The target is a bacterial protein containing a MarR-type helix-turn-helix domain, a fold best known for binding DNA. Its site spans a pair of strands, nearby loops and flanking helices, mixing hydrophobic patches with charged side chains.

Target sequence: MNGNLGYLIHKVSVMSKSRLTQRLKAYGLTAQQWSVIKDISATGAGATPAMIAKRLHADRPTITGILNRLADKGFVYTRDNPKDRRSQFILLTDQSMELIAKLEDVSNKVMKEALRGVPDSEIRTTIGVLRQMMDNLGKEELE

The starting design, a 76-residue minibinder: MSKNEFTPEEKKAFDKQAKFLIKYAEKQLEDGNKDPEVIGAIINGLSGYYEFYQDGYIELSEKTVSAIRRLLSILS

The two are predicted to dock like this:
């Protein structure tokens, strides 16, 4: 049972990301680019390339390249951080902010389709189980 | 030289971004999400907006500032 669960988590994750990637093409974004935009929107003006890289488990040159691509596409812009001139202050453009609600809706629809026919109580239980698993794995990493 | 200061348009754009984070934070509270990475990211983001607002780097509406204070009180 446990080995089957690990495979199922992996497969659902891969299938969900694949469906999201297909829909992101309509907006000119890759899944990785969307992940960076979403991280900035959830962490605010203080987001730096180093902190984004840490949260997304990516190396810093990769995140810097993504930010440059997003800037070229008009999704972000950067300014020197007035509190630390060694880092950049990252802003979302109006274009990005207008798209965030739509892209969140796209992501929600993918998951809603995946959960079609599943009672709400079973969805809540599943979320609880997954959150407990994340907590357990996080505690082991600390030590 | 003027590139070290945000334009009025840029300063106002922070209010919009803060509002997105506020809505995100409120949904996480409503859903009962206690994931330390999620909550920590929210606290860091809201604190960043509030500090920059207090220091005069950005502009936030009174409604936005009030919501940030409320959420930081709840989450801290």
């Amino acid at each position: 049972m446990n080995g089957n669960l690990g495979y199922l988590i992996h497969k659902v994750s891969v299938m969900s990301k694949s469906r999201l990637t297909q829909r992101l093409k309509a907006y000119g974004l890759t899944a990785q680019q969307w992940s960076v935009i979403k991280d900035i929107s959830a962490t605010g003006a203080g987001a730096t390339p180093a902190m984004i890289a840490k949260r997304l488990h990516a190396d810093r040159p990769t995140i810097t390249g993504i930010l440059n691509r997003l800037a070229d596409k008009g999704f972000v812009y950067t300014r020197d951080n007035p509190k630390d001139r060694r880092s950049q202050f990252i802003l979302l453009t109006d274009q990005s902010m207008e798209l965030i609600a739509k892209l969140e809706d796209v992501s929600n629809k993918v998951m809603k389709e995946a959960l079609r026919g599943v009672p709400d109580s079973e969805i809540r239980t599943t979320i609880g189980v997954l959150r407990q698993m994340m907590d357990n794995l996080g505690k082991e990493e600390l030590e | 030289m003027s590139k070290n200061e945000f334009t009025p348009e840029e300063k106002k754009a922070f209010d919009k971004q803060a509002k997105f984070l506020i809505k995100y934070a409120e949904k996480q509270l409503e859903d009962g999400n206690k994931d330390p990475e999620v909550i920590g990211a929210i606290i860091n983001g809201l604190s960043g907006y509030y500090e920059f607002y207090q220091d005069g780097y950005i502009e936030l509406s009174e409604k936005t500032v009030s919501a940030i204070r409320r959420l930081l009180s709840i989450l801290s």

All structures here are models, and every effect on binding is a computed estimate, untested by experiment. Each variant is compared with the baseline, the best design so far. Edits are always in the binder, and target residues are identified as such.

## Variant 1

What follows from glutamate in place of Gln17 and threonine in place of Gly45?

Prediction: The pair is predicted to be harmful. Gln17, in the first helix, hydrogen-bonds to the backbone of target Leu92 and rests against target Met97, while Gly45, in the second, grazes target Thr43. The variant has no reliable pose, leaving the cause unresolved.

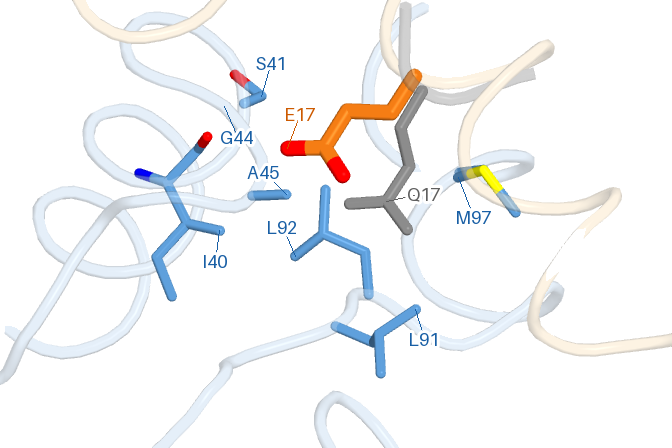
Glutamate (orange) in place of Gln17 (gray), overlaid on the earlier pose near target Leu92 and Met97 (blue). In every panel, a dashed line is a polar contact in that particular model; some don't hold up in repeat predictions, and the text doesn't count them.

## Variant 2

How does asparagine in place of Ala41 fare?

Prediction: It is expected to be harmless, and is not kept. Ala41, in the second helix, only brushes target Ala42 and Thr43. The variant cannot be placed with confidence, so asparagine's contacts are unknown.

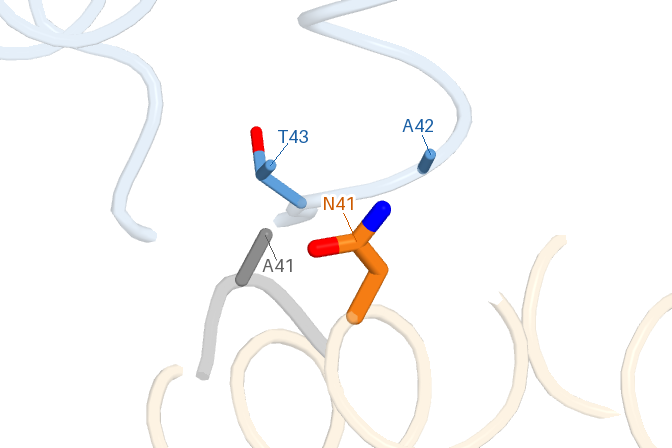
Asparagine in place of Ala41, beside target Ala42 and Thr43.

## Variant 3

What about glutamate in place of both Gln17 and Asp55?

Prediction: A harmful effect is predicted. Asp55, in the second helix, forms a salt bridge with target Lys83, but no dependable pose shows whether glutamate does. The edit shared with variant 1 suggests, without proof, that negative charge suits position 17 poorly.

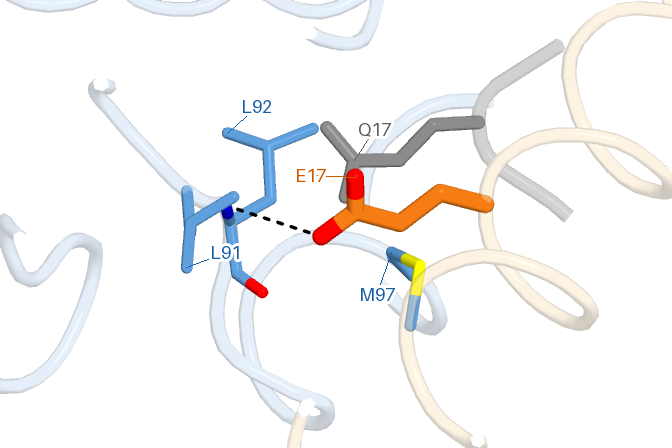
Glutamate in place of Gln17, near target Leu91, Leu92 and Met97.

## Variant 4

What comes of valine in place of Leu21 and glutamate in place of Gly48?

Prediction: Together they are predicted to be helpful, and both enter the baseline. Val21, in the first helix, retains leucine's contact with target Ala42. Glu48, in the second, lightly touches target Ala45 and Phe89, where glycine has no lasting partner. Neither edit can be credited alone.

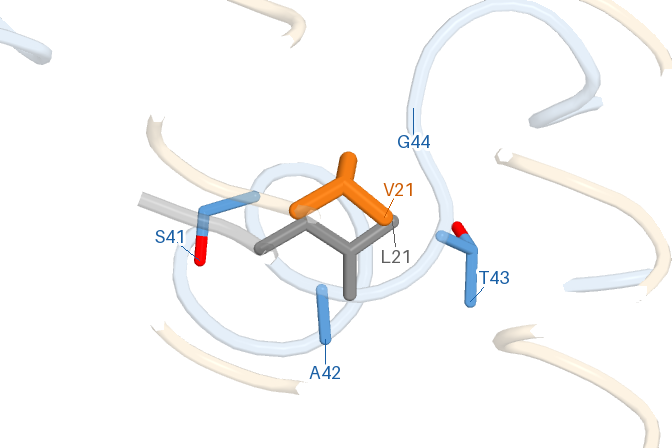
Valine in place of Leu21, beside target Ser41 and Ala42.

## Variant 5

What does tyrosine in place of Phe6 do?

Prediction: The edit is modelled as harmful. This loop residue still lies against target Arg79 and Pro82 and adds a hydrogen bond to the backbone of target Asp80. Binder Asn4, however, leaves target Arg85, so accommodating the hydroxyl may disturb the loop.

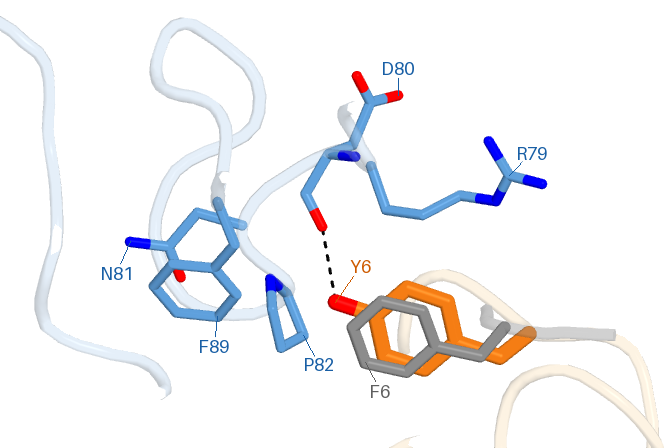
Tyrosine in place of Phe6, among target Arg79, Asp80 and Pro82.

## Variant 6

How do glutamate in place of Asp31 and valine in place of Tyr57 fare?

Prediction: They are expected to be harmful. Position 31, in the first helix, has no stable contact either way. Val57, in a loop, still meets target Pro82 and Lys83, but binder Phe52 loses both and binder Glu51 loses its salt bridge to that lysine. The smaller side chain may support this cluster less well.

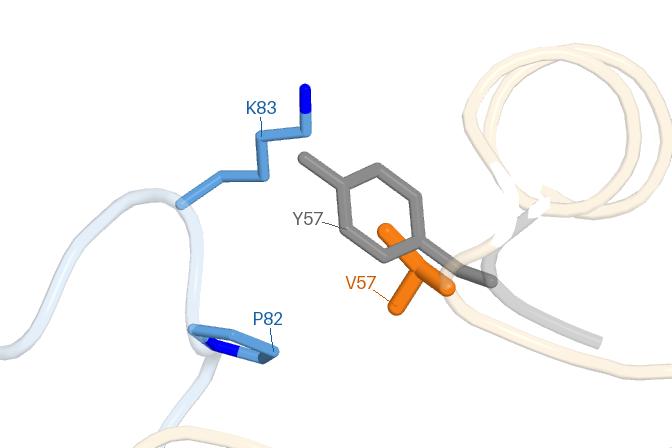
Valine in place of Tyr57, beside target Pro82 and Lys83.

## Variant 7

What happens with lysine in place of Phe20?

Prediction: This is predicted to be very harmful. Phe20, in the first helix, covers target Met97 and Ile100, and with lysine no credible pose emerges. A charged group probably suits this hydrophobic patch poorly.

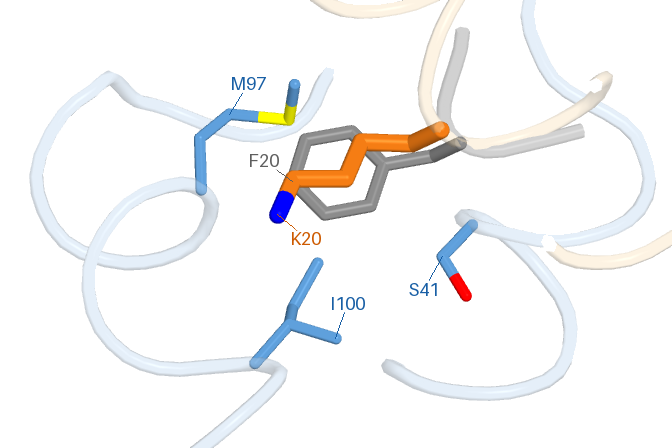
Lysine in place of Phe20, near target Met97 and Ile100.

## Variant 8

What about glutamate in place of Asp31 with arginine in place of Glu48?

Prediction: The computed effect is neutral, so the baseline stands. Glu31 gains a salt bridge with target Arg131, and Arg48 turns a glancing contact into packing against target Ala45, Gly46 and Phe89. The contacts do not explain why no benefit follows.

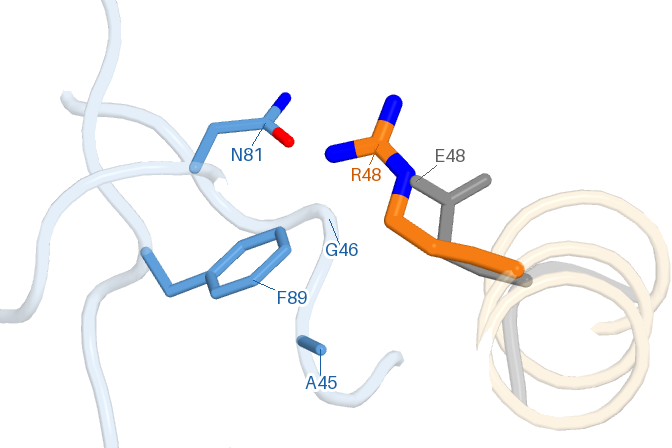
Arginine in place of Glu48, near target Ala45, Gly46 and Phe89.

## Variant 9

What follows from arginine in place of Asp31 and aspartate in place of Asn33?

Prediction: The combination is predicted to be harmful. Asp33, in a loop, forms a salt bridge with target Arg131, which asparagine only grazes. Arg31 brings a like charge near that same arginine, and repulsion may outweigh the gain.

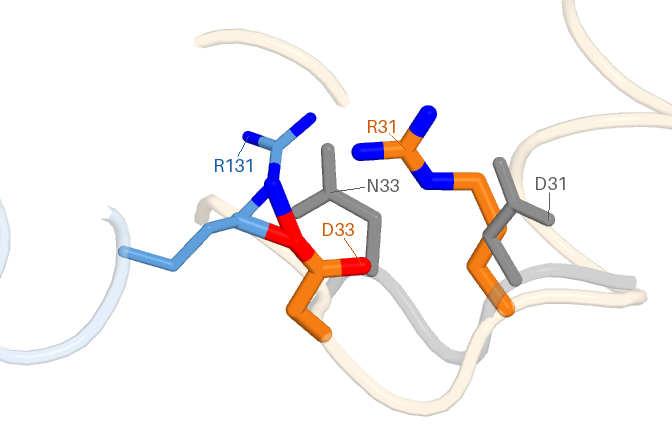
Arginine in place of Asp31 and aspartate in place of Asn33 near target Arg131, with the old binder overlaid on the new pose.

## Variant 10

How does valine in place of Tyr49 fare?

Prediction: A harmful result is expected. Tyr49, in the second helix, lies over target Gly44 and Ala45 and hydrogen-bonds to the latter's backbone. Valine scarcely reaches them and has no hydroxyl, which plausibly explains the loss, although contacts also change elsewhere.

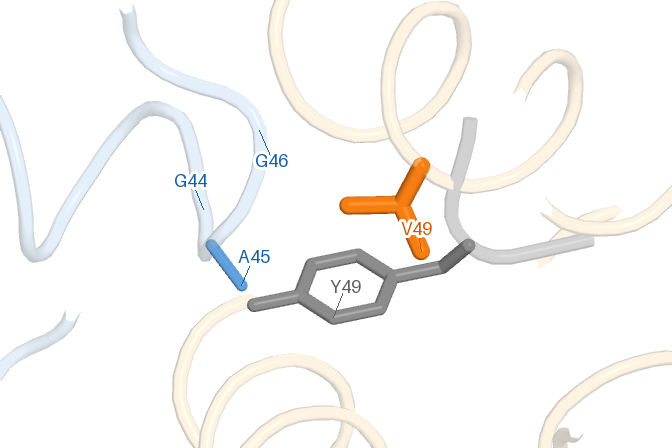
Valine in place of Tyr49, beside target Gly44 and Ala45.

## Variant 11

What does leucine in place of both Phe20 and Tyr57 do?

Prediction: The pair is predicted to be harmless, though it is not kept. Leu20 still covers target Met97 and Ile100, and Leu57 keeps target Pro82 while losing target Lys83. Set beside variant 7, this suggests that position 20 needs hydrophobic bulk more than a ring.

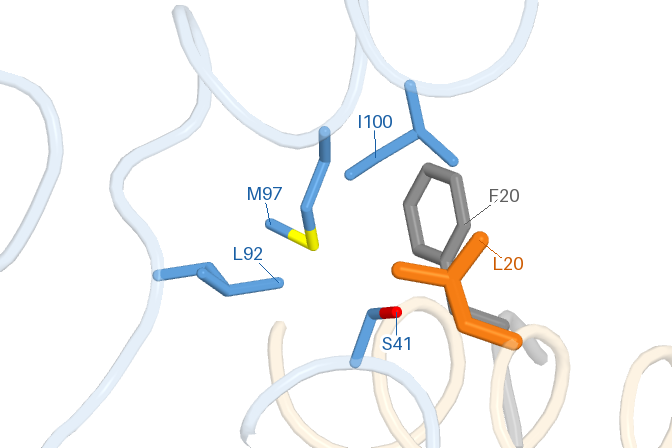
Leucine in place of Phe20, near target Met97 and Ile100.

## Variant 12

What comes of phenylalanine in place of Glu10 and methionine in place of Lys16?

Prediction: These first-helix edits are modelled as harmful. Phe10 rests against target Tyr77 and Arg79, and Met16 against target Met97, but the salt bridges to target Arg79 and Asp94 disappear. Packing apparently does not make up for the lost charge pairs.

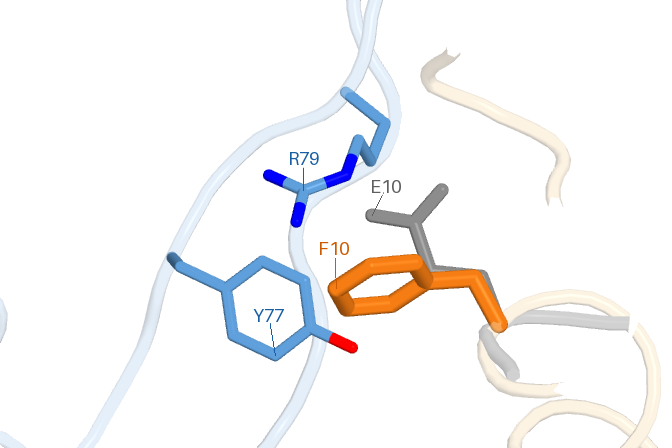
Phenylalanine in place of Glu10, beside target Tyr77 and Arg79.

## Variant 13

What happens with arginine in place of Gln17?

Prediction: Arginine is predicted to be helpful and joins the baseline. By now Gln17 contacts only target Met97. Arg17 keeps that contact, lies along target Leu91, and hydrogen-bonds to target Tyr77 and the backbone of target Leu92. Its length and multiple hydrogen-bond donors probably let it span these partners.

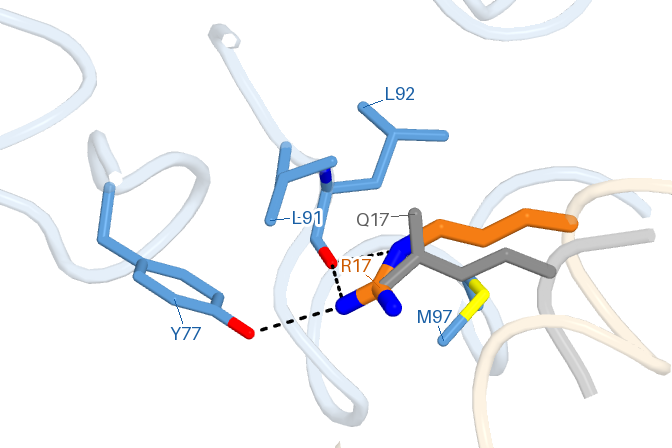
Arginine in place of Gln17, among target Tyr77, Leu91, Leu92 and Met97.

## Variant 14

What about alanine in place of Val21 with asparagine in place of Ala41?

Prediction: A helpful effect is predicted, and both edits carry forward. Ala21 trades packing against target Ala42 for a backbone-to-backbone hydrogen bond with target Ser41, while Asn41 firms up a faint contact with target Arg55. Binder Glu37 and Glu48 gain hydrogen bonds to target His57 and the backbone of target Ala45, respectively. Asn41 alone is neutral in variant 2, so the smaller alanine may allow a closer approach, though the baselines differ.

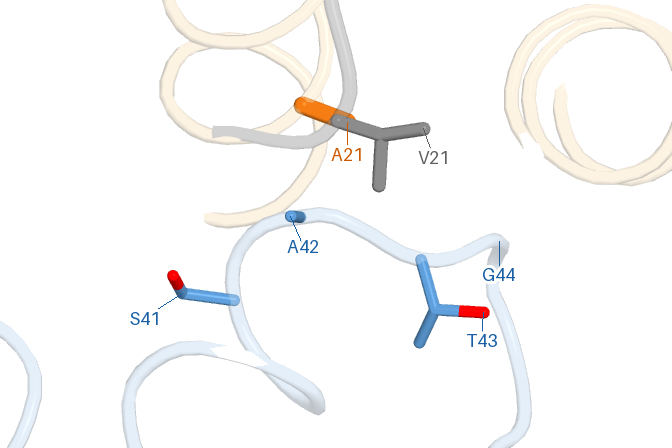
Alanine in place of Val21, beside target Ser41 and Ala42.

## Variant 15

How does leucine in place of both Glu10 and Phe14 fare?

Prediction: It is expected to be severely harmful. Leu10 gives up a hydrogen bond to target Tyr77 and a salt bridge with target Arg79 for packing alone. One helical turn away, Leu14 meets target Phe89 instead of target Ala45 and Leu91. The binder shifts and its Arg17 loses both established hydrogen bonds, suggesting that one or both original residues position the helix.

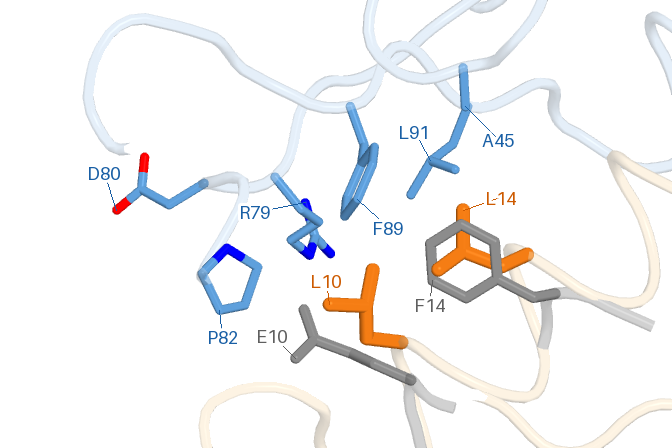
Leucine in place of Glu10 and Phe14 near target Arg79, Phe89 and Leu91, with the old binder overlaid on the new pose.

## Variant 16

What follows from tyrosine in place of Arg17 and glutamate in place of Asp31?

Prediction: The pair is computed to be very harmful. Tyr17 keeps the hydrogen bond to the backbone of target Leu92 but loses target Tyr77, and binder Ala21 loses its bond to target Ser41. Glu31 swaps a backbone hydrogen bond for a salt bridge with target Arg131. Since variant 8 tolerates Glu31, the rigid ring is the likelier cause.

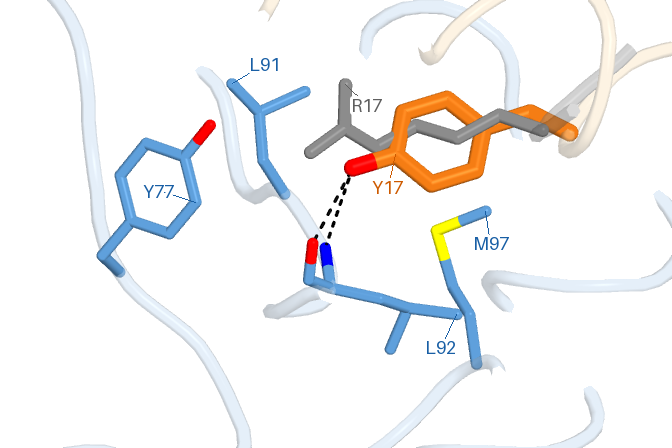
Tyrosine in place of Arg17, among target Tyr77, Leu92 and Met97.

## Variant 17

What do aspartate in place of Glu5 and lysine in place of Glu48 do?

Prediction: Together they are predicted to be harmless, and the baseline stays. Loop position 5 bonds to target Arg79 through its own backbone, which the edit preserves. Lys48 still touches target Ala45 but loses the hydrogen bonds to the backbone of target Ala45 and Gly46, so these appear dispensable.

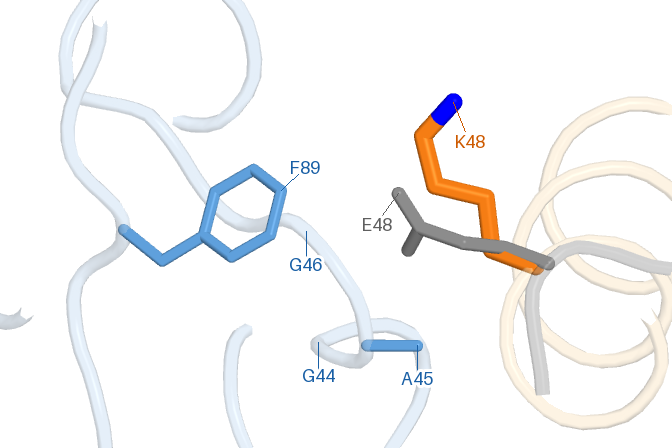
Lysine in place of Glu48, near target Ala45 and Gly46.

## Variant 18

What comes of lysine in place of Asn4 and alanine in place of Arg17?

Prediction: A strongly harmful effect is predicted. Asn4, in a loop, only skims the target around its Pro82, whereas Arg17 makes side-chain hydrogen bonds that alanine cannot. Losing arginine probably matters more, but there is no trustworthy pose and the edits are not separated.

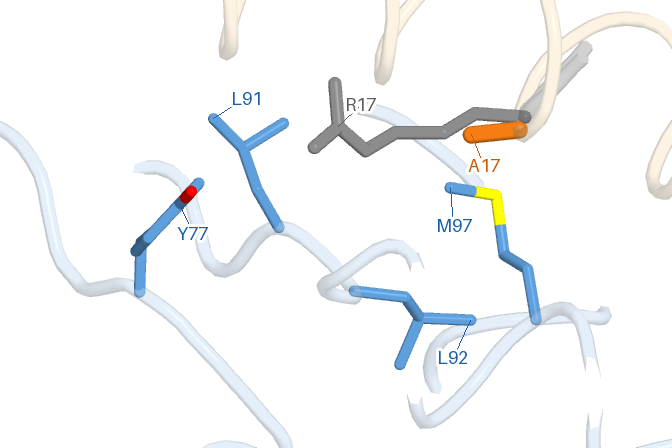
Alanine in place of Arg17, near target Tyr77, Leu92 and Met97.

## What the target wants

The best design is variant 14, predicted to be far better than the start. It carries arginine in place of Gln17, alanine in place of Leu21, asparagine in place of Ala41 and glutamate in place of Gly48.

Final sequence: MSKNEFTPEEKKAFDKRAKFAIKYAEKQLEDGNKDPEVIGNIINGLSEYYEFYQDGYIELSEKTVSAIRRLLSILS

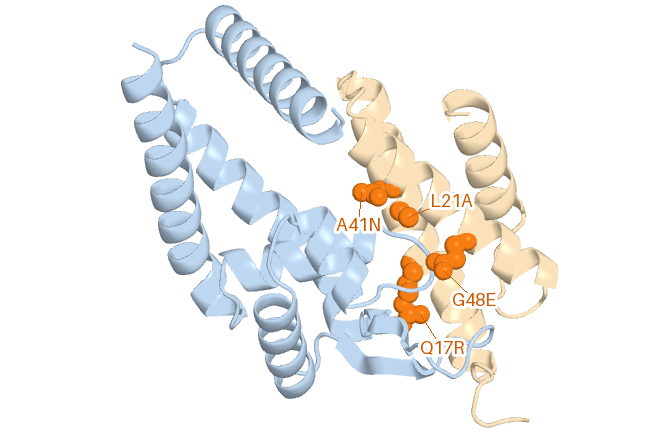
The final complex, with the target pale blue, the binder pale orange and side chains that differ from the start as orange spheres.

Along the binder's first helix, the predictions favor arginine at 17, reaching target Tyr77 and the backbone of target Leu92, and a hydrophobic residue at 20 over target Met97 and Ile100. Paired edits also point to glutamate at 10 facing target Arg79, phenylalanine at 14, and a small residue at 21 together with asparagine at 41 in the second helix.

Elsewhere they favor phenylalanine at 6, tyrosine at 49 over target Gly44 and Ala45, and probably tyrosine or leucine at 57 beside target Pro82. Position 48 accepts long side chains of either charge.

The predictions argue against lysine at 20, tyrosine at 6 and valine at 49. Less conclusively, they also disfavor glutamate, tyrosine or alanine at 17, hydrophobic replacements for Glu10, and a positive charge at 31 facing target Arg131.